# Mutations in a nanobody designed against a Corynebacterium O-methyltransferase

The target is an O-methyltransferase from Corynebacterium, possibly a single domain of it.

Target sequence: MTDELRFYLESTTELDPTLEQAYEDAHEFGLPVPDIVTGRLLTTLTAATQAQAAIAITPAANVVGLYLLAGLGTNGILTCVAPEPEHQRFARQAFRSAGYSPSRIRFLPSRPLDVMGRLASHSYQLIYAEISPVDLKALVNTALPLLTTGGSIILPDVLFSGALIDEFRATRDMIAAREADEYICALEGVYVTRLPLGSGMTIITKLA

Starting nanobody, numbered sequentially along the chain: EVQLVESGGGLVQAGGSLRLSCVASGITHRLIIIAWYRQPPGNERDWVATIIVGREYYADSVKGRFTVSRDNAKNTLYLQMNSLEPEDTATYYCWDKRSDIWGQGTLVTVSS

In silico complex, binder last:
Amino acid sequence: MTDELRFYLESTTELDPTLEQAYEDAHEFGLPVPDIVTGRLLTTLTAATQAQAAIAITPAANVVGLYLLAGLGTNGILTCVAPEPEHQRFARQAFRSAGYSPSRIRFLPSRPLDVMGRLASHSYQLIYAEISPVDLKALVNTALPLLTTGGSIILPDVLFSGALIDEFRATRDMIAAREADEYICALEGVYVTRLPLGSGMTIITKLA
Amino acid sequence: EVQLVESGGGLVQAGGSLRLSCVASGITHRLIIIAWYRQPPGNERDWVATIIVGREYYADSVKGRFTVSRDNAKNTLYLQMNSLEPEDTATYYCWDKRSDIWGQGTLVTVSS
């Protein structure tokens, strides 16, 4: 996707004031955030699947969580996994400002690989995860059992804008990301879709 | 009322560098979208670069040579132009998307 197309899409998509504030707060605190196109895809996916339970693994749960909550079913539950209390404070503030009941949100102040094995299996329709490339395979392996049939894992910015093709100039993170991409594409029992969003997004949908 | 003032233009030899500034005043919206455009002599205005939600976007013709940045505390957008070519000669404008207000422009001339 060309930068001119990205500029058009992001500059012409309206954001409500609560989401605008969430982006501002994340920027002021130095948190990376998904672009607006990625965020709107998350809302669309939760709405189109009528998701009732989602997990957000991200420091910027204020932004990502608002997109996910907007598409979740009426009583849908969002689980936010992030170890930093300040990230959870920003998220609580954003969700309250948007009118979401605290009963719809569960905060886990833990590292994802430390806590996800304790979550209910076969219970989630969508898992959005930002994680270091070296942990991608482990994350996918712990997340797949948590999905219901037809549920999806969303991995933003994991394809290094296509630089993974060049085997001879790879950094440690690029080596890990390539290995994870090869592993994911060889998984059985899933559909894998890779999209040219951000630096490359991978979607893993559980078939059975 | 929104006002945009560009500065930093001038004459530079090919291969040189310049840094442009766009100072915004009167901005009342939170998400500030200010883009750089340029108008070469006798031609139409072309999009150059912008920052939205912390992401930088560039026209293909300037990728790798130009860098956009923003100082939110000063409501200032910068354009760092490196490896300048004669084809970069233009009046450079900043534009605020929400108000549809343009600055008066700053002239950049790149001599071969």

All structures and binding effects here are model predictions, and experiments might show otherwise.

Design 1. The starting nanobody is the first template, meaning the best design so far. I33R replaces a CDR1 isoleucine that rests against target Ser11. Predicted binding is much stronger, and this becomes the template. Arg33 hydrogen-bonds to the target backbone at Glu10 and Thr13 and meets Leu15 and Ile36, probably because its long side chain reaches carbonyls that isoleucine cannot bond with.

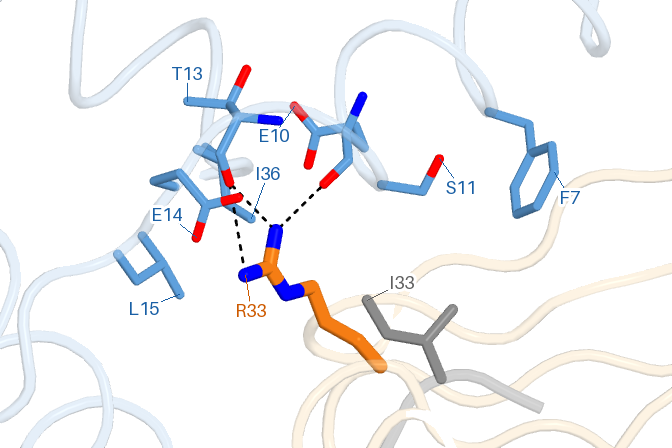
I33R near target Glu10, Thr13, Leu15 and Ile36, with the old side chain gray, the new one orange and target residues blue. Each close-up shows one of several predicted models, with close polar atoms joined by dashes; a bond that most other predictions lack is treated as absent in the text.

Design 2. K97R alters a CDR3 lysine that hydrogen-bonds to the backbone of target Ser11. The mutation is predicted to be tolerated, with no clear gain, and is set aside. Arg97 keeps that bond and adds a salt bridge to target Glu14, which apparently counts for little alone.

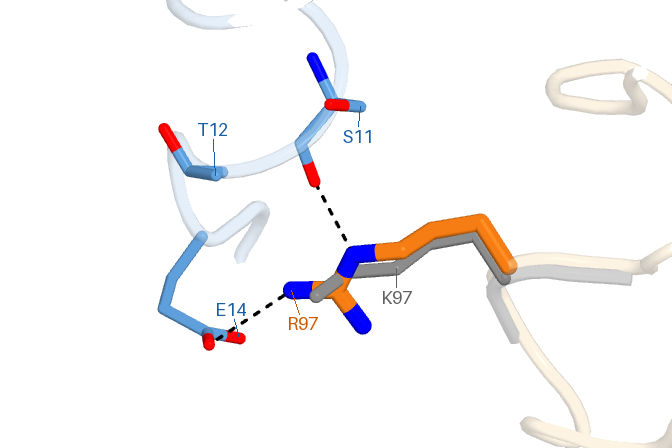
K97R near target Ser11, Thr12 and Glu14.

Design 3. K97R is now paired with R98K, at an arginine that forms salt bridges with target Glu20 and Glu24. The modelled interaction gets stronger, and both mutations enter the template. Arg97 again reaches Glu14, while Lys98 lies against Glu20 but bridges only to Glu24. Design 2 points to R98K or the combination as the cause, though the contacts do not explain the gain.

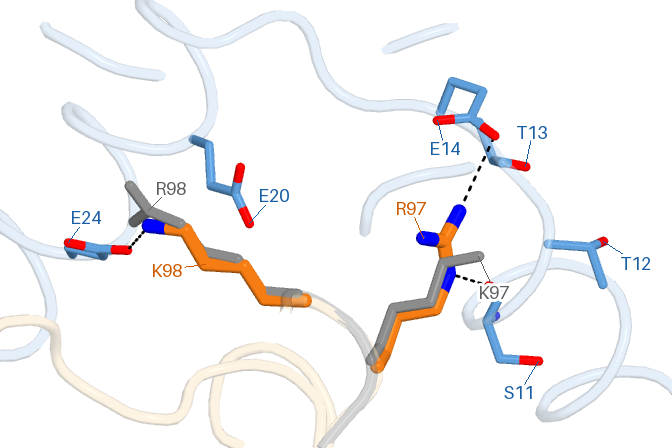
K97R and R98K near target Ser11, Glu14, Glu20 and Glu24.

Design 4. R30S, I32Q, R33K and T50Y are introduced together. In the template, Arg30 pairs with target Glu28, Ile32 contacts Tyr23, Glu24 and His27, Arg33 holds the target backbone, and Thr50 touches Phe7. This design is far less likely to bind, by the model, and is dropped. Ser30, Gln32 and Lys33 all find hydrogen bonds, but their positions lose contact with target His27, Glu28 and Leu15. Tyr50 still meets Phe7, and its bulk may displace nearby binder residues, which lose contacts with target Asp3 and Glu4.

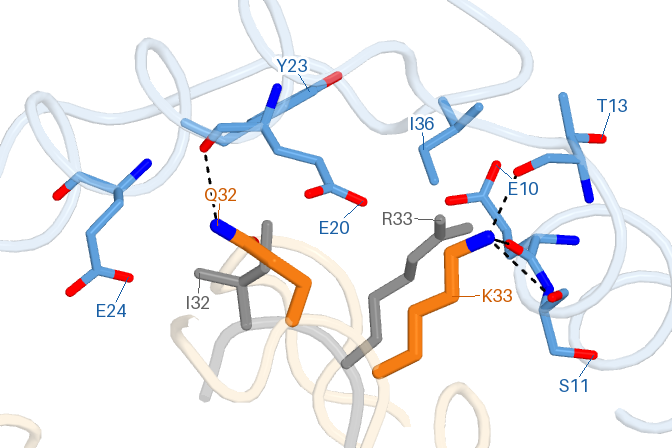
R33K and I32Q near target Glu10, Ser11, Thr13, Glu20 and Glu24.

Design 5. I32Y, I34A, T50G and V53F change Ile32, beside target Tyr23, Glu24 and His27; Ile34, without a stable partner; Thr50, against Phe7; and Val53, against Tyr23 and Ile36. The calculation favors the set, and all four join the template. Tyr32 lies along target Glu24, His27 and Glu28, hydrogen-bonding to the last. Phe53 meets Leu15, Tyr23 and Glu24, and its backbone bonds to His27. Binder Tyr57 and Trp95 gain contact with Phe7, and Asn72 bonds to Glu28. The new rings plausibly cover the helix better while Ala34 and Gly50 leave room for Phe7, but no mutation is isolated.

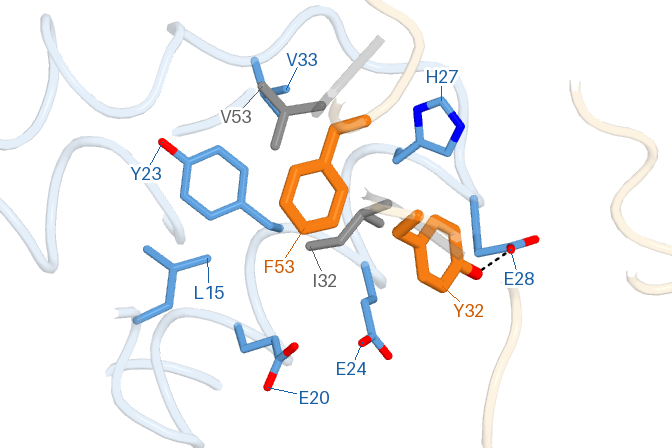
V53F and I32Y near target Leu15, Tyr23, Glu24, His27 and Glu28.

Design 6. The mutations are Y32K, I52H, R55K and R97F. Tyr32 bonds to target Glu28, Ile52 contacts Phe7, Glu10 and Ser11, Arg55 bonds to the Val33 backbone, and Arg97 pairs with Glu14. Predicted binding is much weaker, so the template stands. Lys32 and Lys55 form salt bridges to target Glu24 and Asp35, but His52 leaves Phe7, and Phe97 makes neither of arginine's polar contacts. The new charge pairs seem a poor exchange for the lost packing and hydrogen bonds.

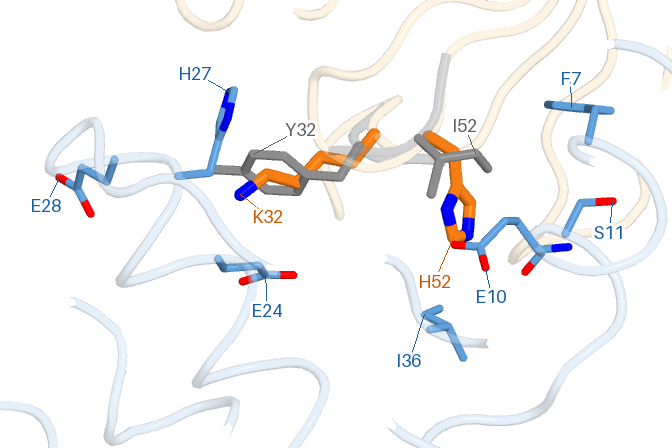
I52H and Y32K near target Phe7, Glu10, Glu24 and Glu28.

Design 7. R33S, G50R, Y57F and Y58S affect the arginine holding the target's Glu10 and Thr13 backbone, the glycine grazing Phe7, the tyrosine against Asp3, Arg6 and Phe7, and the tyrosine whose backbone bonds to Asp3. The combination is predicted to be severely damaging and is discarded. The model cannot place this binder reliably, so its contacts are unknown. Crowding of Phe7 by Arg50 is one possible cause.

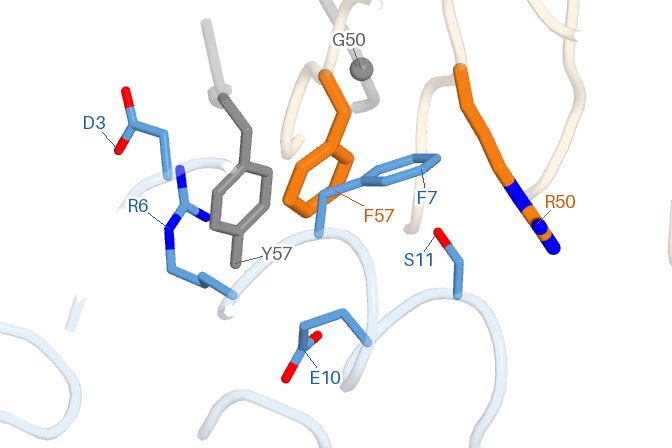
Y57F and G50R near target Asp3, Arg6, Phe7 and Glu10.

Design 8. F53L and G54D replace the ring against target Leu15, Tyr23 and Glu24 and a glycine that skims His27. The modelled interaction gets weaker, and neither is kept. Asp54 hydrogen-bonds to target His27, but Leu53 retains only Tyr23, and binder Asn72 loses its bond to Glu28. Reduced coverage, or an added negative charge near an acidic helix, could be responsible.

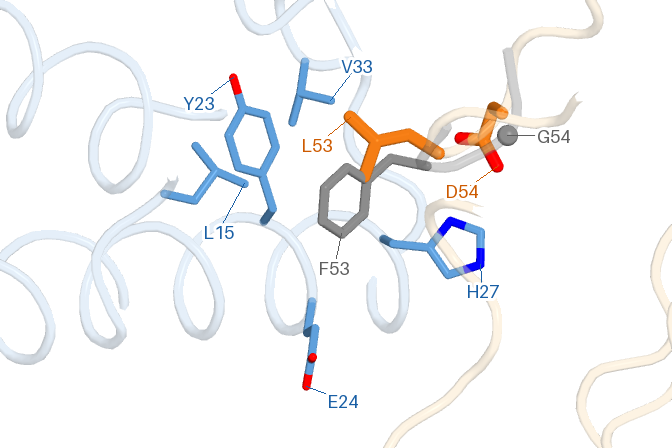
F53L and G54D near target Leu15, Tyr23, Glu24 and His27.

Design 9. I52S shortens the side chain that contacts target Phe7, Glu10 and Ser11. Predicted binding is about the same, and the template is retained. Ser52 gives up Phe7 and Ser11 but hydrogen-bonds to Glu10, while binder Arg55 gains a salt bridge to target Asp157. These polar contacts may offset the lost packing.

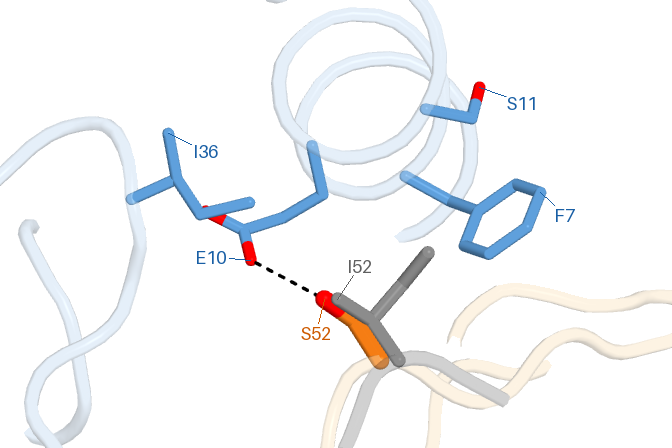
I52S near target Phe7, Glu10 and Ser11.

Design 10. R33I and R97K restore two starting residues, removing arginines that bond to the target backbone at Glu10 and Thr13, and at Ser11, respectively. The calculation shows no clear preference, so the arginines stay. Ile33 returns to target Ser11, Lys97 keeps the Glu14 salt bridge, and binder Tyr57 bonds to Glu10. Despite design 1, Arg33 appears dispensable here, perhaps because the later mutations supply enough support.

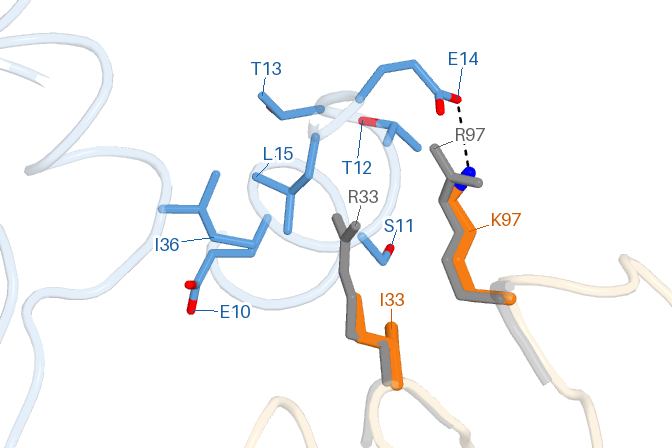
R97K and R33I near target Glu10, Ser11, Thr13 and Glu14.

Design 11. R30K, Y32W, A35S and F53H alter Arg30, now only brushing target Glu28; Tyr32, bonded to Glu28; Ala35, against Phe7; and Phe53, against Leu15, Tyr23 and Glu24. The design is disfavored by the calculation and is not adopted. Lys30 has no lasting partner, and Ser35 still touches Phe7. Trp32 bonds to Glu24 instead of Glu28, and His53 keeps only Tyr23. The resemblance to design 8 suggests that reduced contact with this target helix is costly.

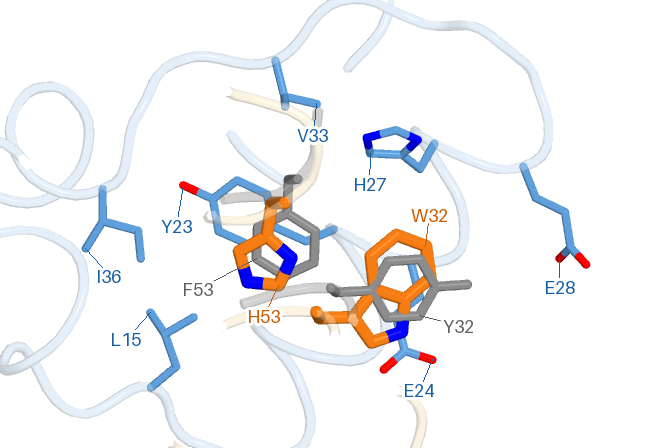
F53H and Y32W near target Leu15, Tyr23, Glu24, His27 and Glu28.

Design 12. G54H and Y58H change the glycine skimming target His27 and the tyrosine whose backbone bonds to Asp3. The pair is predicted to be tolerated but does not replace the template. His54 only grazes the target, and His58 preserves the Asp3 bond, presumably because that bond needs no particular side chain.

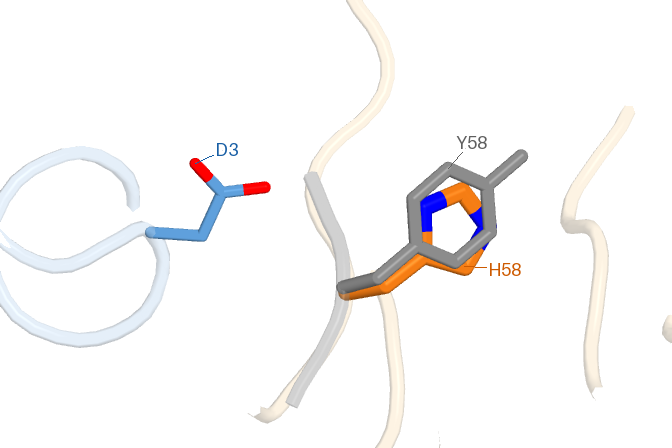
Y58H near target Asp3.

Design 13. G50Q, Y57V, R97Q and K98R replace Gly50, near target Phe7; Tyr57, against Asp3, Arg6 and Phe7; Arg97, paired with Glu14; and Lys98, paired with Glu24. By the model, binding is far less likely, and the set is rejected. Gln50 presses against Phe7, while Val57 and Ile52 lose it. Arg98 keeps its salt bridge, but neutral Gln97 cannot form one. Binder Asp60 also approaches target Glu4, so crowding and poorer charge matching may both contribute.

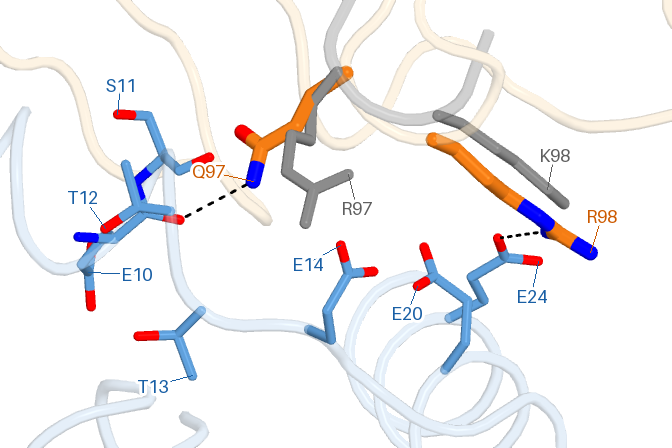
R97Q and K98R near target Ser11, Glu14, Glu20 and Glu24.

Design 14. E56H replaces a CDR2 glutamate in marginal contact with target Asp3. The modelled interaction is essentially unchanged, as is the template. His56 is equally peripheral, which probably explains the indifference, although binder Arg55 trades its bond to target Val33 for a salt bridge with Glu10.

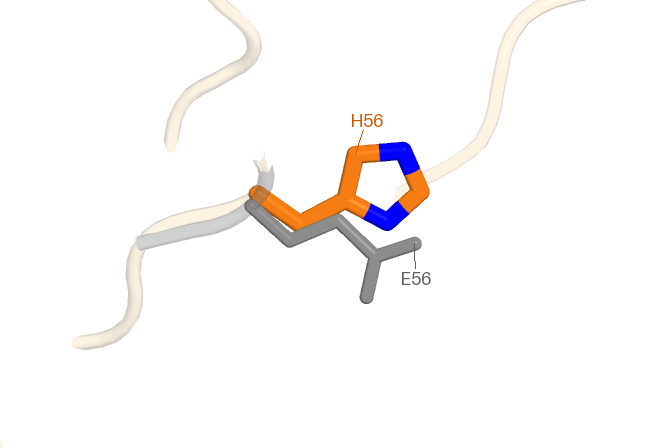
E56H, with no target residue close enough to be drawn.

Design 15. I52K and R55H change Ile52, against target Phe7, Glu10 and Ser11, and Arg55, which bonds to the Val33 backbone and lies along Pro34 and Asp35. Predicted binding is much weaker, and both are discarded. Lys52 keeps Phe7 and bonds to the Glu10 backbone, but His55 scarcely reaches the target loop. Losing that hold is a plausible cause, though the lysine may also fit poorly.

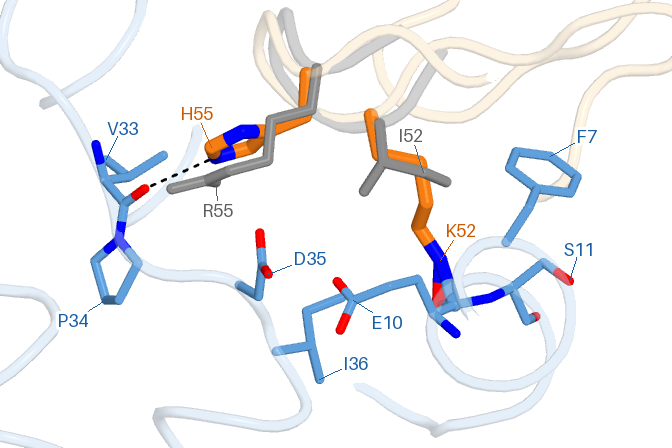
I52K and R55H near target Phe7, Glu10, Val33 and Asp35.

Design 5 is the best overall, with a confidently modelled interface and much stronger predicted binding than the start. It carries I32Y, R33, introduced by I33R, and I34A, T50G, V53F, K97R and R98K.

Final sequence: EVQLVESGGGLVQAGGSLRLSCVASGITHRLYRAAWYRQPPGNERDWVAGIIFGREYYADSVKGRFTVSRDNAKNTLYLQMNSLEPEDTATYYCWDRKSDIWGQGTLVTVSS

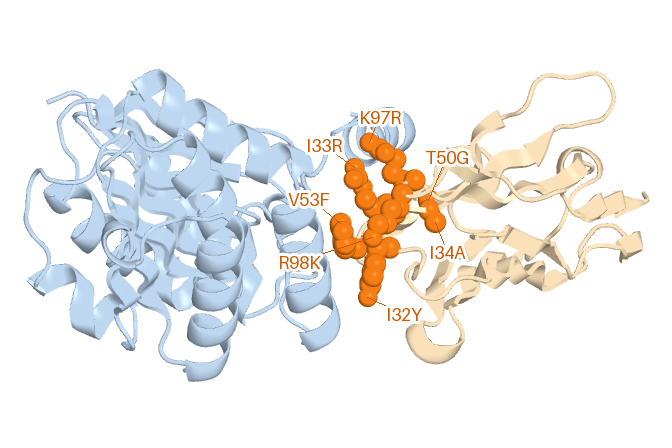
The final complex, with the target pale blue, the binder pale orange and side chains that differ from the start as orange spheres.

The predictions favor a binder that surrounds target Phe7 with Ala35, Trp47, Ile52, Tyr57 and Trp95 while keeping position 50 small. They favor Tyr32 and Phe53 along the target helix bearing Tyr23 to Glu28, and positive side chains at binder positions 97 and 98, facing target Glu14 and Glu24. Long arginines at binder positions 33 and 55 suit the exposed target backbone, although Arg33 matters less in the final context. Binder positions 54, 56 and 58 accept histidine, and 52 accepts serine.

The calculation disfavors designs with a bulky residue at binder position 50, leucine or histidine at 53, a shorter side chain at 55, or a neutral one at 97. Each comes with other mutations, so these cautions remain inferences.